User: The target is a LuxR C-terminal-related transcriptional regulator from Cohnella ginsengisoli, possibly just one domain of it, and the binder is an antibody Fv.

Target: MPSEPLTPREREVARRLVMGETNAQIGASLYMSEAAVKKHVNAMLSKYGLRNRTQLAARLLEKGAERLGH

Starting Fv: VH: EVQLVQSGPELKKPGASVKVSCKASGYSSNSPILNWVRQAPGQGLEWMGWINMNTGKLTYADDFKGRFVFSLDTSVSTAYLQISSLKAEDTAVYYCERESLGNNWGQGTLVTVSS VL: DIQVTQSPSSLSASVGDRVTITCITSTDFLSVINWYQQKPGKVPKLLISGGSDLVPGVPSRFSGSGSGTDFTLTISSLQPEDVATYYCLQSLILTPTFGQGTKVEIK

Computed backbone of the complex, before any changes:
């Protein structure tokens, strides 16, 4: 479980990250800078206690599957 | 500016197959995610799934796991929706849409399945 | 299964009225809500992203609010050009789901 809830912006970034977008692509999609995307990714890493983007993607995908009853 | 141009309307018999195309044209976009959305006549919108046009990663909604196949031809920036074993209830407008705040929808492709 | 219940299914209001449309989801897990407008014979148009972010070019009379499982689209002063069907879309990580739509008409 994350140490605190994801913000709406973090949720939008998380969804696109799992779909395979790069930080630059996420920024283009959400009308934010690549730096702002990195900040949101880092905030999520901190909330989940994870060290890298690959771990974050795996964690989000696992939790998404659990919520859908898969 | 990117435009999504879809193939023209199709009239098919039950049991046939159809392949709808969605070509991205104009200035290239950084967002690779393409969604497919269905709307039967007089009905609401149904999300069918998405495909990442750069990687080929995809997901289907549960109701569309089976006869519905997303594919790509990256050489012409075109995504495809193929529906096999067509049924009357497949009659609908099929939209492609880019995952962006820019509101980039294709014009829709009417597929009519009638005996 | 994720469920998205939109209410009302239709409404009729006068020009200038405040209109509210609600969208209730069966889970709050990583939920992202978008609101779409579809005018008759037209393709859908995104109005609100992420529950409350107004898309550039959309009139400021449109707003989104809510959190958790309860979300609202508000039209502060209904205009004739707002006659349309409105859809919420819940975008979980893997399986977006549309609400059934709300048809808005002028009295």
């Amino acid at each position: 479980m994350p140490s605190e809830p994801l913000t709406p912006r973090e949720r939008e970034v998380a969804r696109r990250l799992v779909m395979g977008e790069t930080n630059a692509q996420i920024g283009a999609s959400l009308y934010m800078s690549e730096a702002a995307v990195k900040k949101h990714v880092n905030a999520m890493l901190s909330k989940y206690g994870l060290r890298n983007r690959t771990q974050l993607a795996a964690r989000l995908l696992e939790k998404g599957a659990e919520r859908l009853g898969h | 500016e990117v435009q999504l141009v879809q193939s023209g309307p199709e009239l098919k018999k039950p049991g046939a197959s159809v392949k709808v195309s969605c070509k991205a044209s104009g200035y290239s976009s950084n967002s690779p995610i393409l969604n497919w959305v269905r709307q039967a006549p007089g009905q609401g919108l149904e999300w069918m799934g998405w495909i990442n046009m750069n990687t080929g990663k995809l997901t289907y909604a549960d109701d569309f796991k089976g006869r519905f196949v997303f594919s790509l031809d990256t050489s012409v920036s075109t995504a495809y929706l193929q529906i096999s074993s067509l049924k009357a209830e497949d009659t609908a407008v099929y939209y492609c849409e880019r995952e962006s705040l820019g509101n980039n929808w294709g014009q829709g492709t009417l597929v009519t399945v009638s005996s | 299964d994720i469920q998205v219940t939109q209410s009302p299914s239709s409404l009729s209001a006068s020009v200038g009225d405040r209109v509210t449309i609600t969208c209730i989801t069966s889970t709050d897990f990583l939920s992202v809500i978008n609101w779409y407008q579809q005018k008759p014979g037209k393709v859908p148009k995104l109005l609100i992203s992420g529950g409350s972010d107004l898309v550039p070019g959309v009139p400021s009379r449109f707003s989104g609010s809510g959190s958790g499982t309860d979300f609202t689209l508000t039209i502060s002063s209904l205009q004739p050009e707002d006659v349309a069907t409105y859809y919420c879309l819940q975008s979980l990580i893997l399986t977006p789901t549309f609400g059934q739509g709300t048809k808005v008409e002028i009295k």

Where is the site?

Reply: It is mostly helical, spanning the target's arginine-rich stretch from R9 to M19, Q25 to L30, and L60 to L68, plus loop residues such as E21 and Y31. Every structure and binding effect here is computed, not measured. Numbering is sequential along each chain, and antibody residues are marked VH or VL.

User: Each round mutates the incumbent, the best design so far. What does VL F29->I do, in CDR-L1?

Reply: It comes out behind in the prediction. The phenylalanine rests against target K63 and R67, whereas the isoleucine variant cannot be placed reliably. A broad ring probably covers those long side chains better.

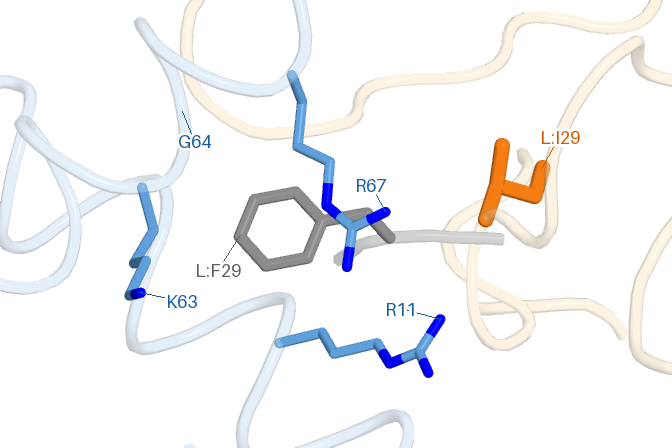
VL F29->I, overlaid on the earlier pose near R11, K63, G64 and R67, with the old side chain gray, the new orange and target residues blue. In every panel, a dashed line is a polar contact in that particular model; some don't hold up in repeat predictions, and the text doesn't count them.

User: And VL V32->I, in the same loop?

Reply: The prediction puts it ahead, making it the incumbent. Isoleucine keeps valine's contacts with target R11 and E12 and also reaches R15. The extra carbon seems to fill space along their side chains, although VH L101 loses target L30 and VL L94 loses target L61.

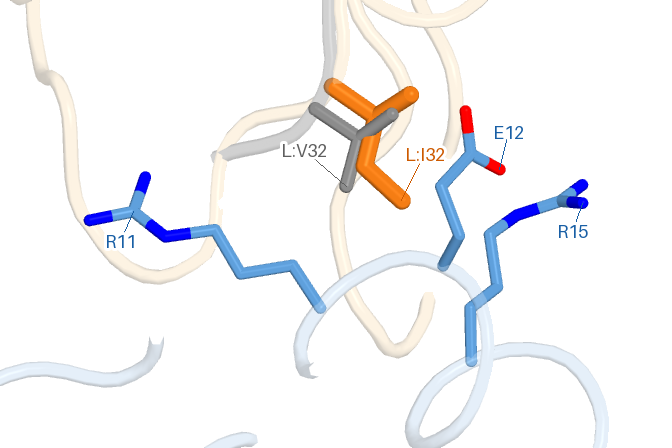
VL V32->I beside target R11, E12 and R15.

User: What about VL S31->Y together with VL P56->L?

Reply: The pair comes out behind in the prediction. The serine's backbone hydrogen-bonds to target R11, and the CDR-L2 proline lies against target Y31. The variant has no dependable pose, and this round cannot separate the two mutations.

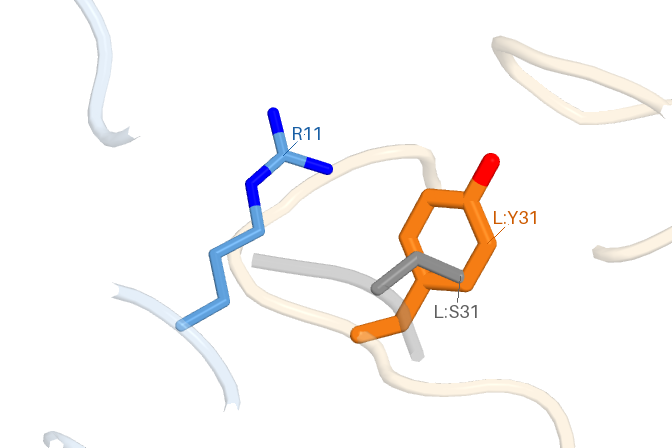
VL S31->Y near target R11.

User: How does VH I33->N fare, in CDR-H1?

Reply: It falls far behind in the prediction. Isoleucine sits against target M19 and E21, and with asparagine the binding arrangement becomes uncertain. A polar amide is probably a poor partner for the greasy methionine.

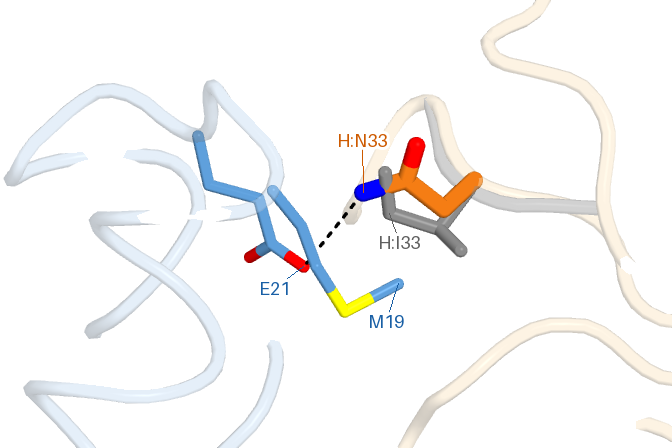
VH I33->N near target M19 and E21.

User: What happens with VL I93->L, in CDR-L3?

Reply: This comes out far ahead in the prediction and is kept. Isoleucine touches target A14 and V18. Leucine retains V18, trades A14 for L60, and hydrogen-bonds through its backbone to R15, while VL F29 and VL L92 both gain target L68. Branching farther from the backbone may let the loop settle better into this hydrophobic patch.

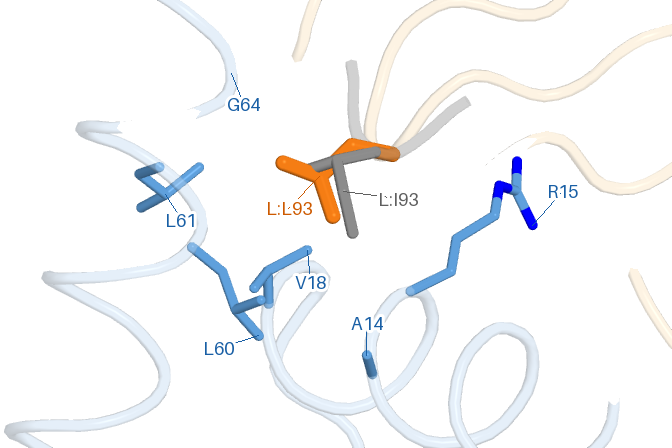
VL I93->L among target A14, R15, V18, L60, L61 and G64.

User: And VL D53->N, in CDR-L2?

Reply: It finishes about level in the prediction, so aspartate stays. Aspartate forms a salt bridge with target R9 but sits near the like-charged E12, while asparagine only grazes E12. Losing both attraction and repulsion may roughly cancel out.

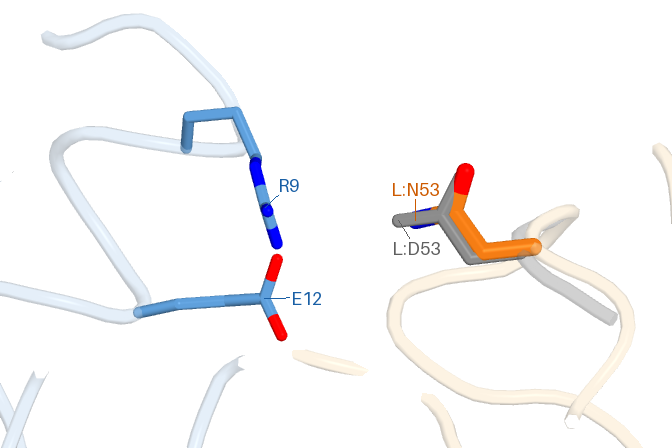
VL D53->N near target R9 and E12.

User: What does VH S29->G change, in CDR-H1?

Reply: The prediction has it roughly even, and the incumbent stands. Serine only brushes target Q25 and glycine makes no lasting contact, so there seems little to lose.

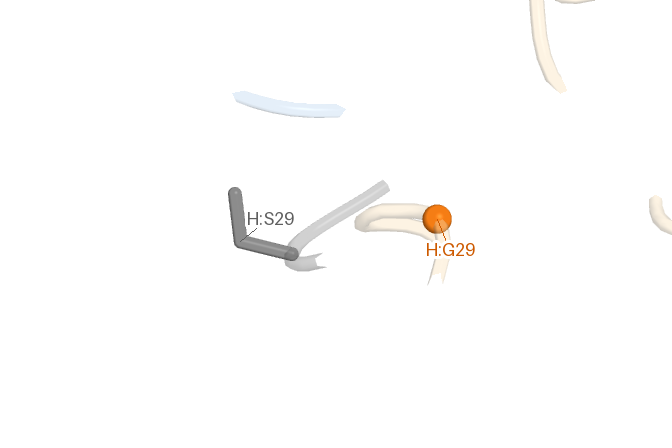
VH S29->G with the old binder overlaid on the new pose and no target residue close enough to draw.

User: How about VH N54->G with VH K57->M, both in CDR-H2?

Reply: Together they come out ahead in the prediction, and both carry forward. Glycine gives up a faint contact with target Q25. Methionine replaces lysine's hydrogen bond to the target V18 backbone with packing against M19, and VH S31 now meets target S29. Extra hydrophobic cover for M19 is a plausible reason, but neither mutation is tested alone.

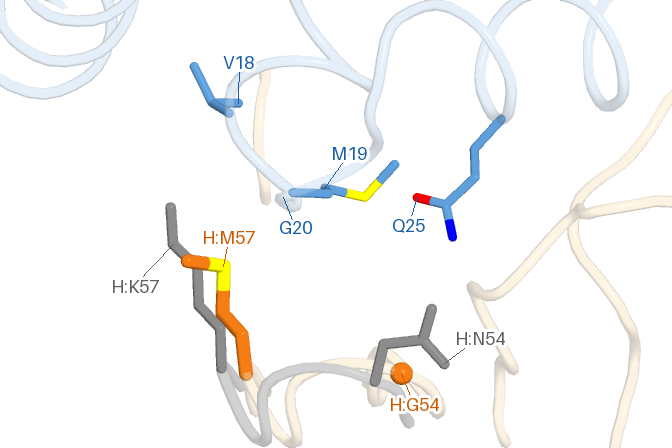
VH N54->G and VH K57->M near target V18, M19, G20 and Q25.

User: What about VL L93->F?

Reply: The prediction leaves it far behind. Phenylalanine keeps the R15 hydrogen bond and V18 contact and also presses against target L60, L61 and G64, but VL F29 loses target L68. The ring may be bulky enough to displace its neighbors, so touching more need not mean fitting better.

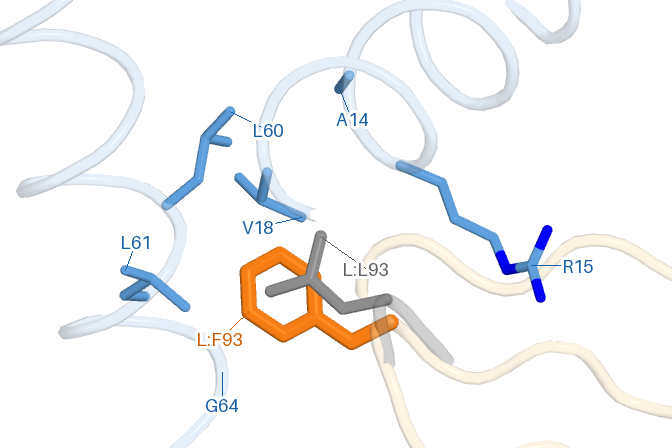
VL L93->F among target A14, R15, V18, L60, L61 and G64.

User: And VL I32->F?

Reply: It comes out far behind in the prediction. The ring keeps target R11 and E12 but loses R15. VL F29 also parts from target L68, VL L30 from L6, and VH S31 from S29. Isoleucine seems to fill a space that valine underfills and phenylalanine crowds.

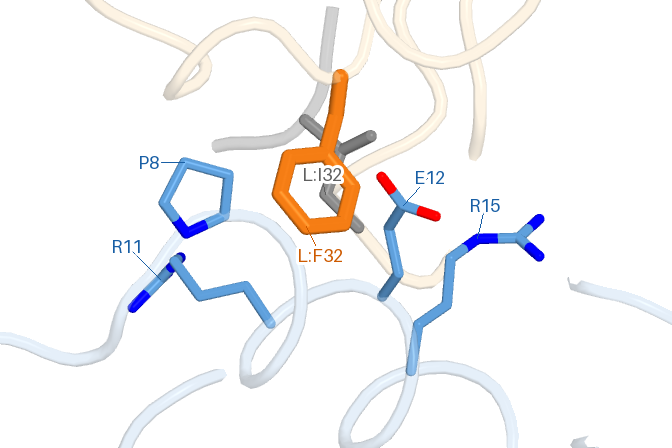
VL I32->F beside target P8, R11, E12 and R15.

User: How does VH N52->R do, in CDR-H2?

Reply: In the prediction it lands far behind. Asparagine hydrogen-bonds to the backbone of target M19, and the arginine variant yields no trustworthy pose. Arginine is probably too long to reproduce that close bond.

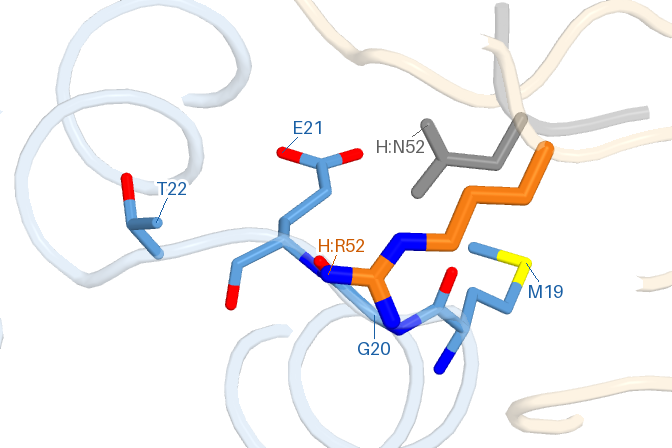
VH N52->R, overlaid on the earlier pose near target M19, G20, E21 and T22.

User: What about VL S31->Y on its own?

Reply: It comes out behind in the prediction. Tyrosine leans against target R11 but loses the backbone hydrogen bond to it. VL S49 gains a hydrogen bond to target E12, yet VL F29 loses target G64 and L68, suggesting that the ring shifts the loop. The effect of VL P56->L alone remains unknown.

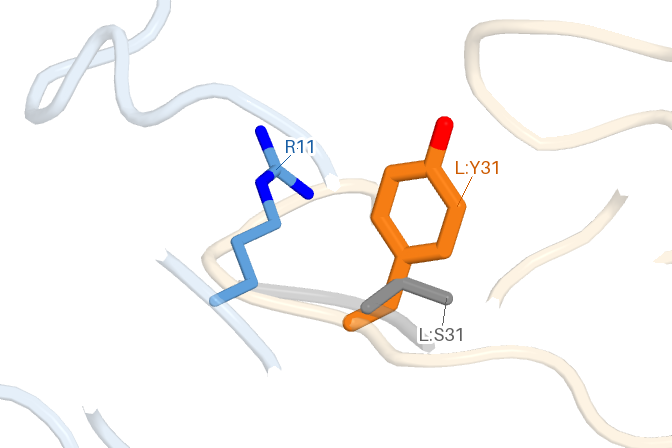
VL S31->Y beside target R11.

User: And VL P96->D, in CDR-L3?

Reply: It moves ahead in the prediction and becomes the incumbent. Proline hardly reaches target R15, while aspartate forms a salt bridge with it, the likely source of the gain. Elsewhere, the VH S29 backbone bonds to target Q25, and VH S31 loses its packing against target S29.

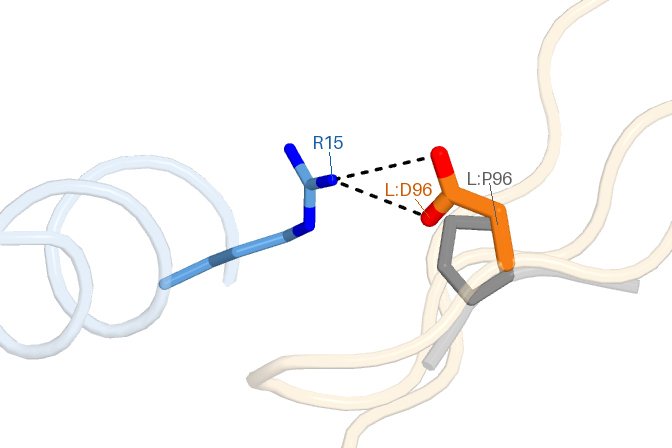
VL P96->D beside target R15.

User: What does VH S31->A do, in CDR-H1?

Reply: The two come out about level in the prediction, and serine stays. It hydrogen-bonds to target S29, which alanine only skims. That bond appears to add little, perhaps because water can replace it.

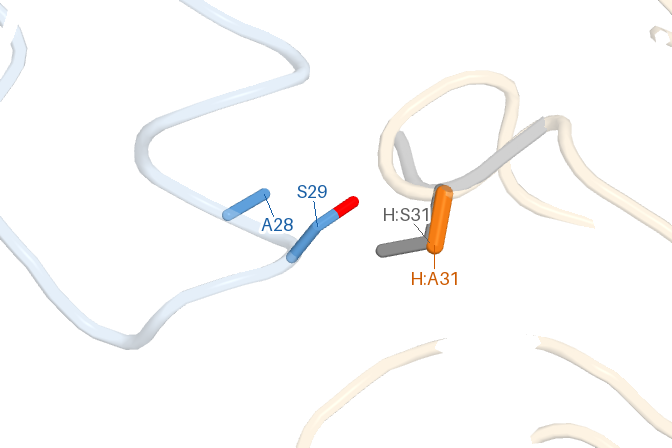
VH S31->A near target A28 and S29.

User: How about VL F29->V?

Reply: That drops far behind in the prediction. Phenylalanine now spans target K63, G64, R67 and L68, and with valine the complex cannot be modelled confidently. As with isoleucine, a smaller branched side chain apparently cannot cover this surface.

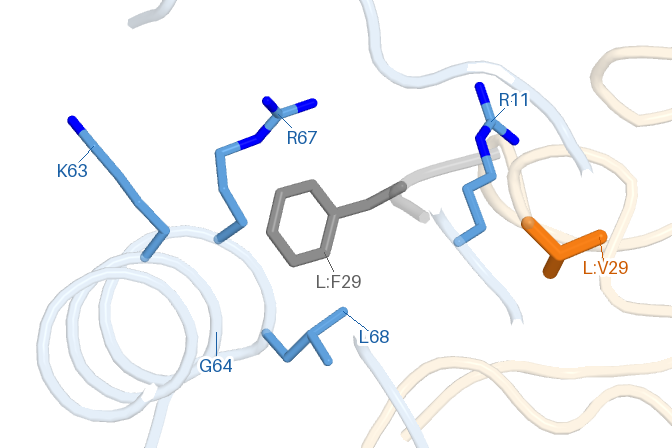
VL F29->V, overlaid on the earlier pose near target R11, K63, G64, R67 and L68.

User: And VL D28->N with VL L30->Y, in CDR-L1?

Reply: The combination comes out behind in the prediction. Asparagine loses a marginal contact with target R11, while tyrosine keeps leucine's contact with L6 and hydrogen-bonds to target Y48. VH S31 gains bonds to target R16 and E21, but VH S29 loses its bond to Q25, and VH S100 and VH L101 lose their links to target S29. That rearrangement may outweigh the gains, though neither mutation can be singled out.

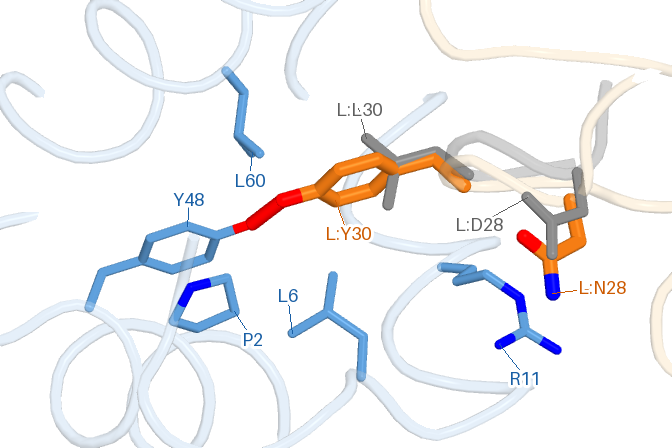
VL D28->N and VL L30->Y near target P2, L6, R11, Y48 and L60.

User: Which design is best overall?

Reply: The incumbent, carrying VL V32->I, VL I93->L, VL P96->D, VH N54->G and VH K57->M. It comes out far ahead of the start in the prediction, with a confidently modelled interface.

Final Fv: VH: EVQLVQSGPELKKPGASVKVSCKASGYSSNSPILNWVRQAPGQGLEWMGWINMGTGMLTYADDFKGRFVFSLDTSVSTAYLQISSLKAEDTAVYYCERESLGNNWGQGTLVTVSS VL: DIQVTQSPSSLSASVGDRVTITCITSTDFLSIINWYQQKPGKVPKLLISGGSDLVPGVPSRFSGSGSGTDFTLTISSLQPEDVATYYCLQSLLLTDTFGQGTKVEIK

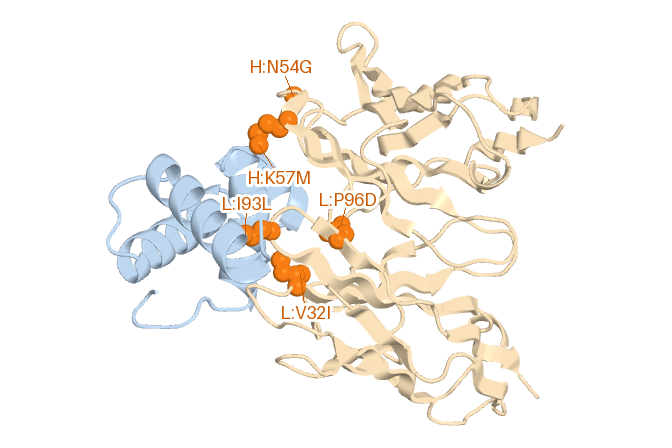
The whole final complex, with the target pale blue, the binder pale orange and side chains that differ from the start as orange spheres.

User: What does this target want from a binder?

Reply: The predictions favor acidic partners for its central arginines: VL D96 for target R15, and VH E99, never varied, for R15 and R16. They favor medium aliphatic side chains nearby, with isoleucine at VL 32 against target R11, E12 and R15, and leucine at VL 93 against V18 and L60. The surface from target K63 to L68 suits the ring of VL F29.

Around target M19, they favor hydrophobic cover from VH I33, alongside VH W50 and VH M57, with a short hydrogen-bonding asparagine at VH 52. VH 29, VH 31 and VL 53 tolerate the mutations tried.

They argue against phenylalanine at VL 32 or VL 93, tyrosine at VL 31, smaller branched residues at VL 29, asparagine at VH 33 and arginine at VH 52.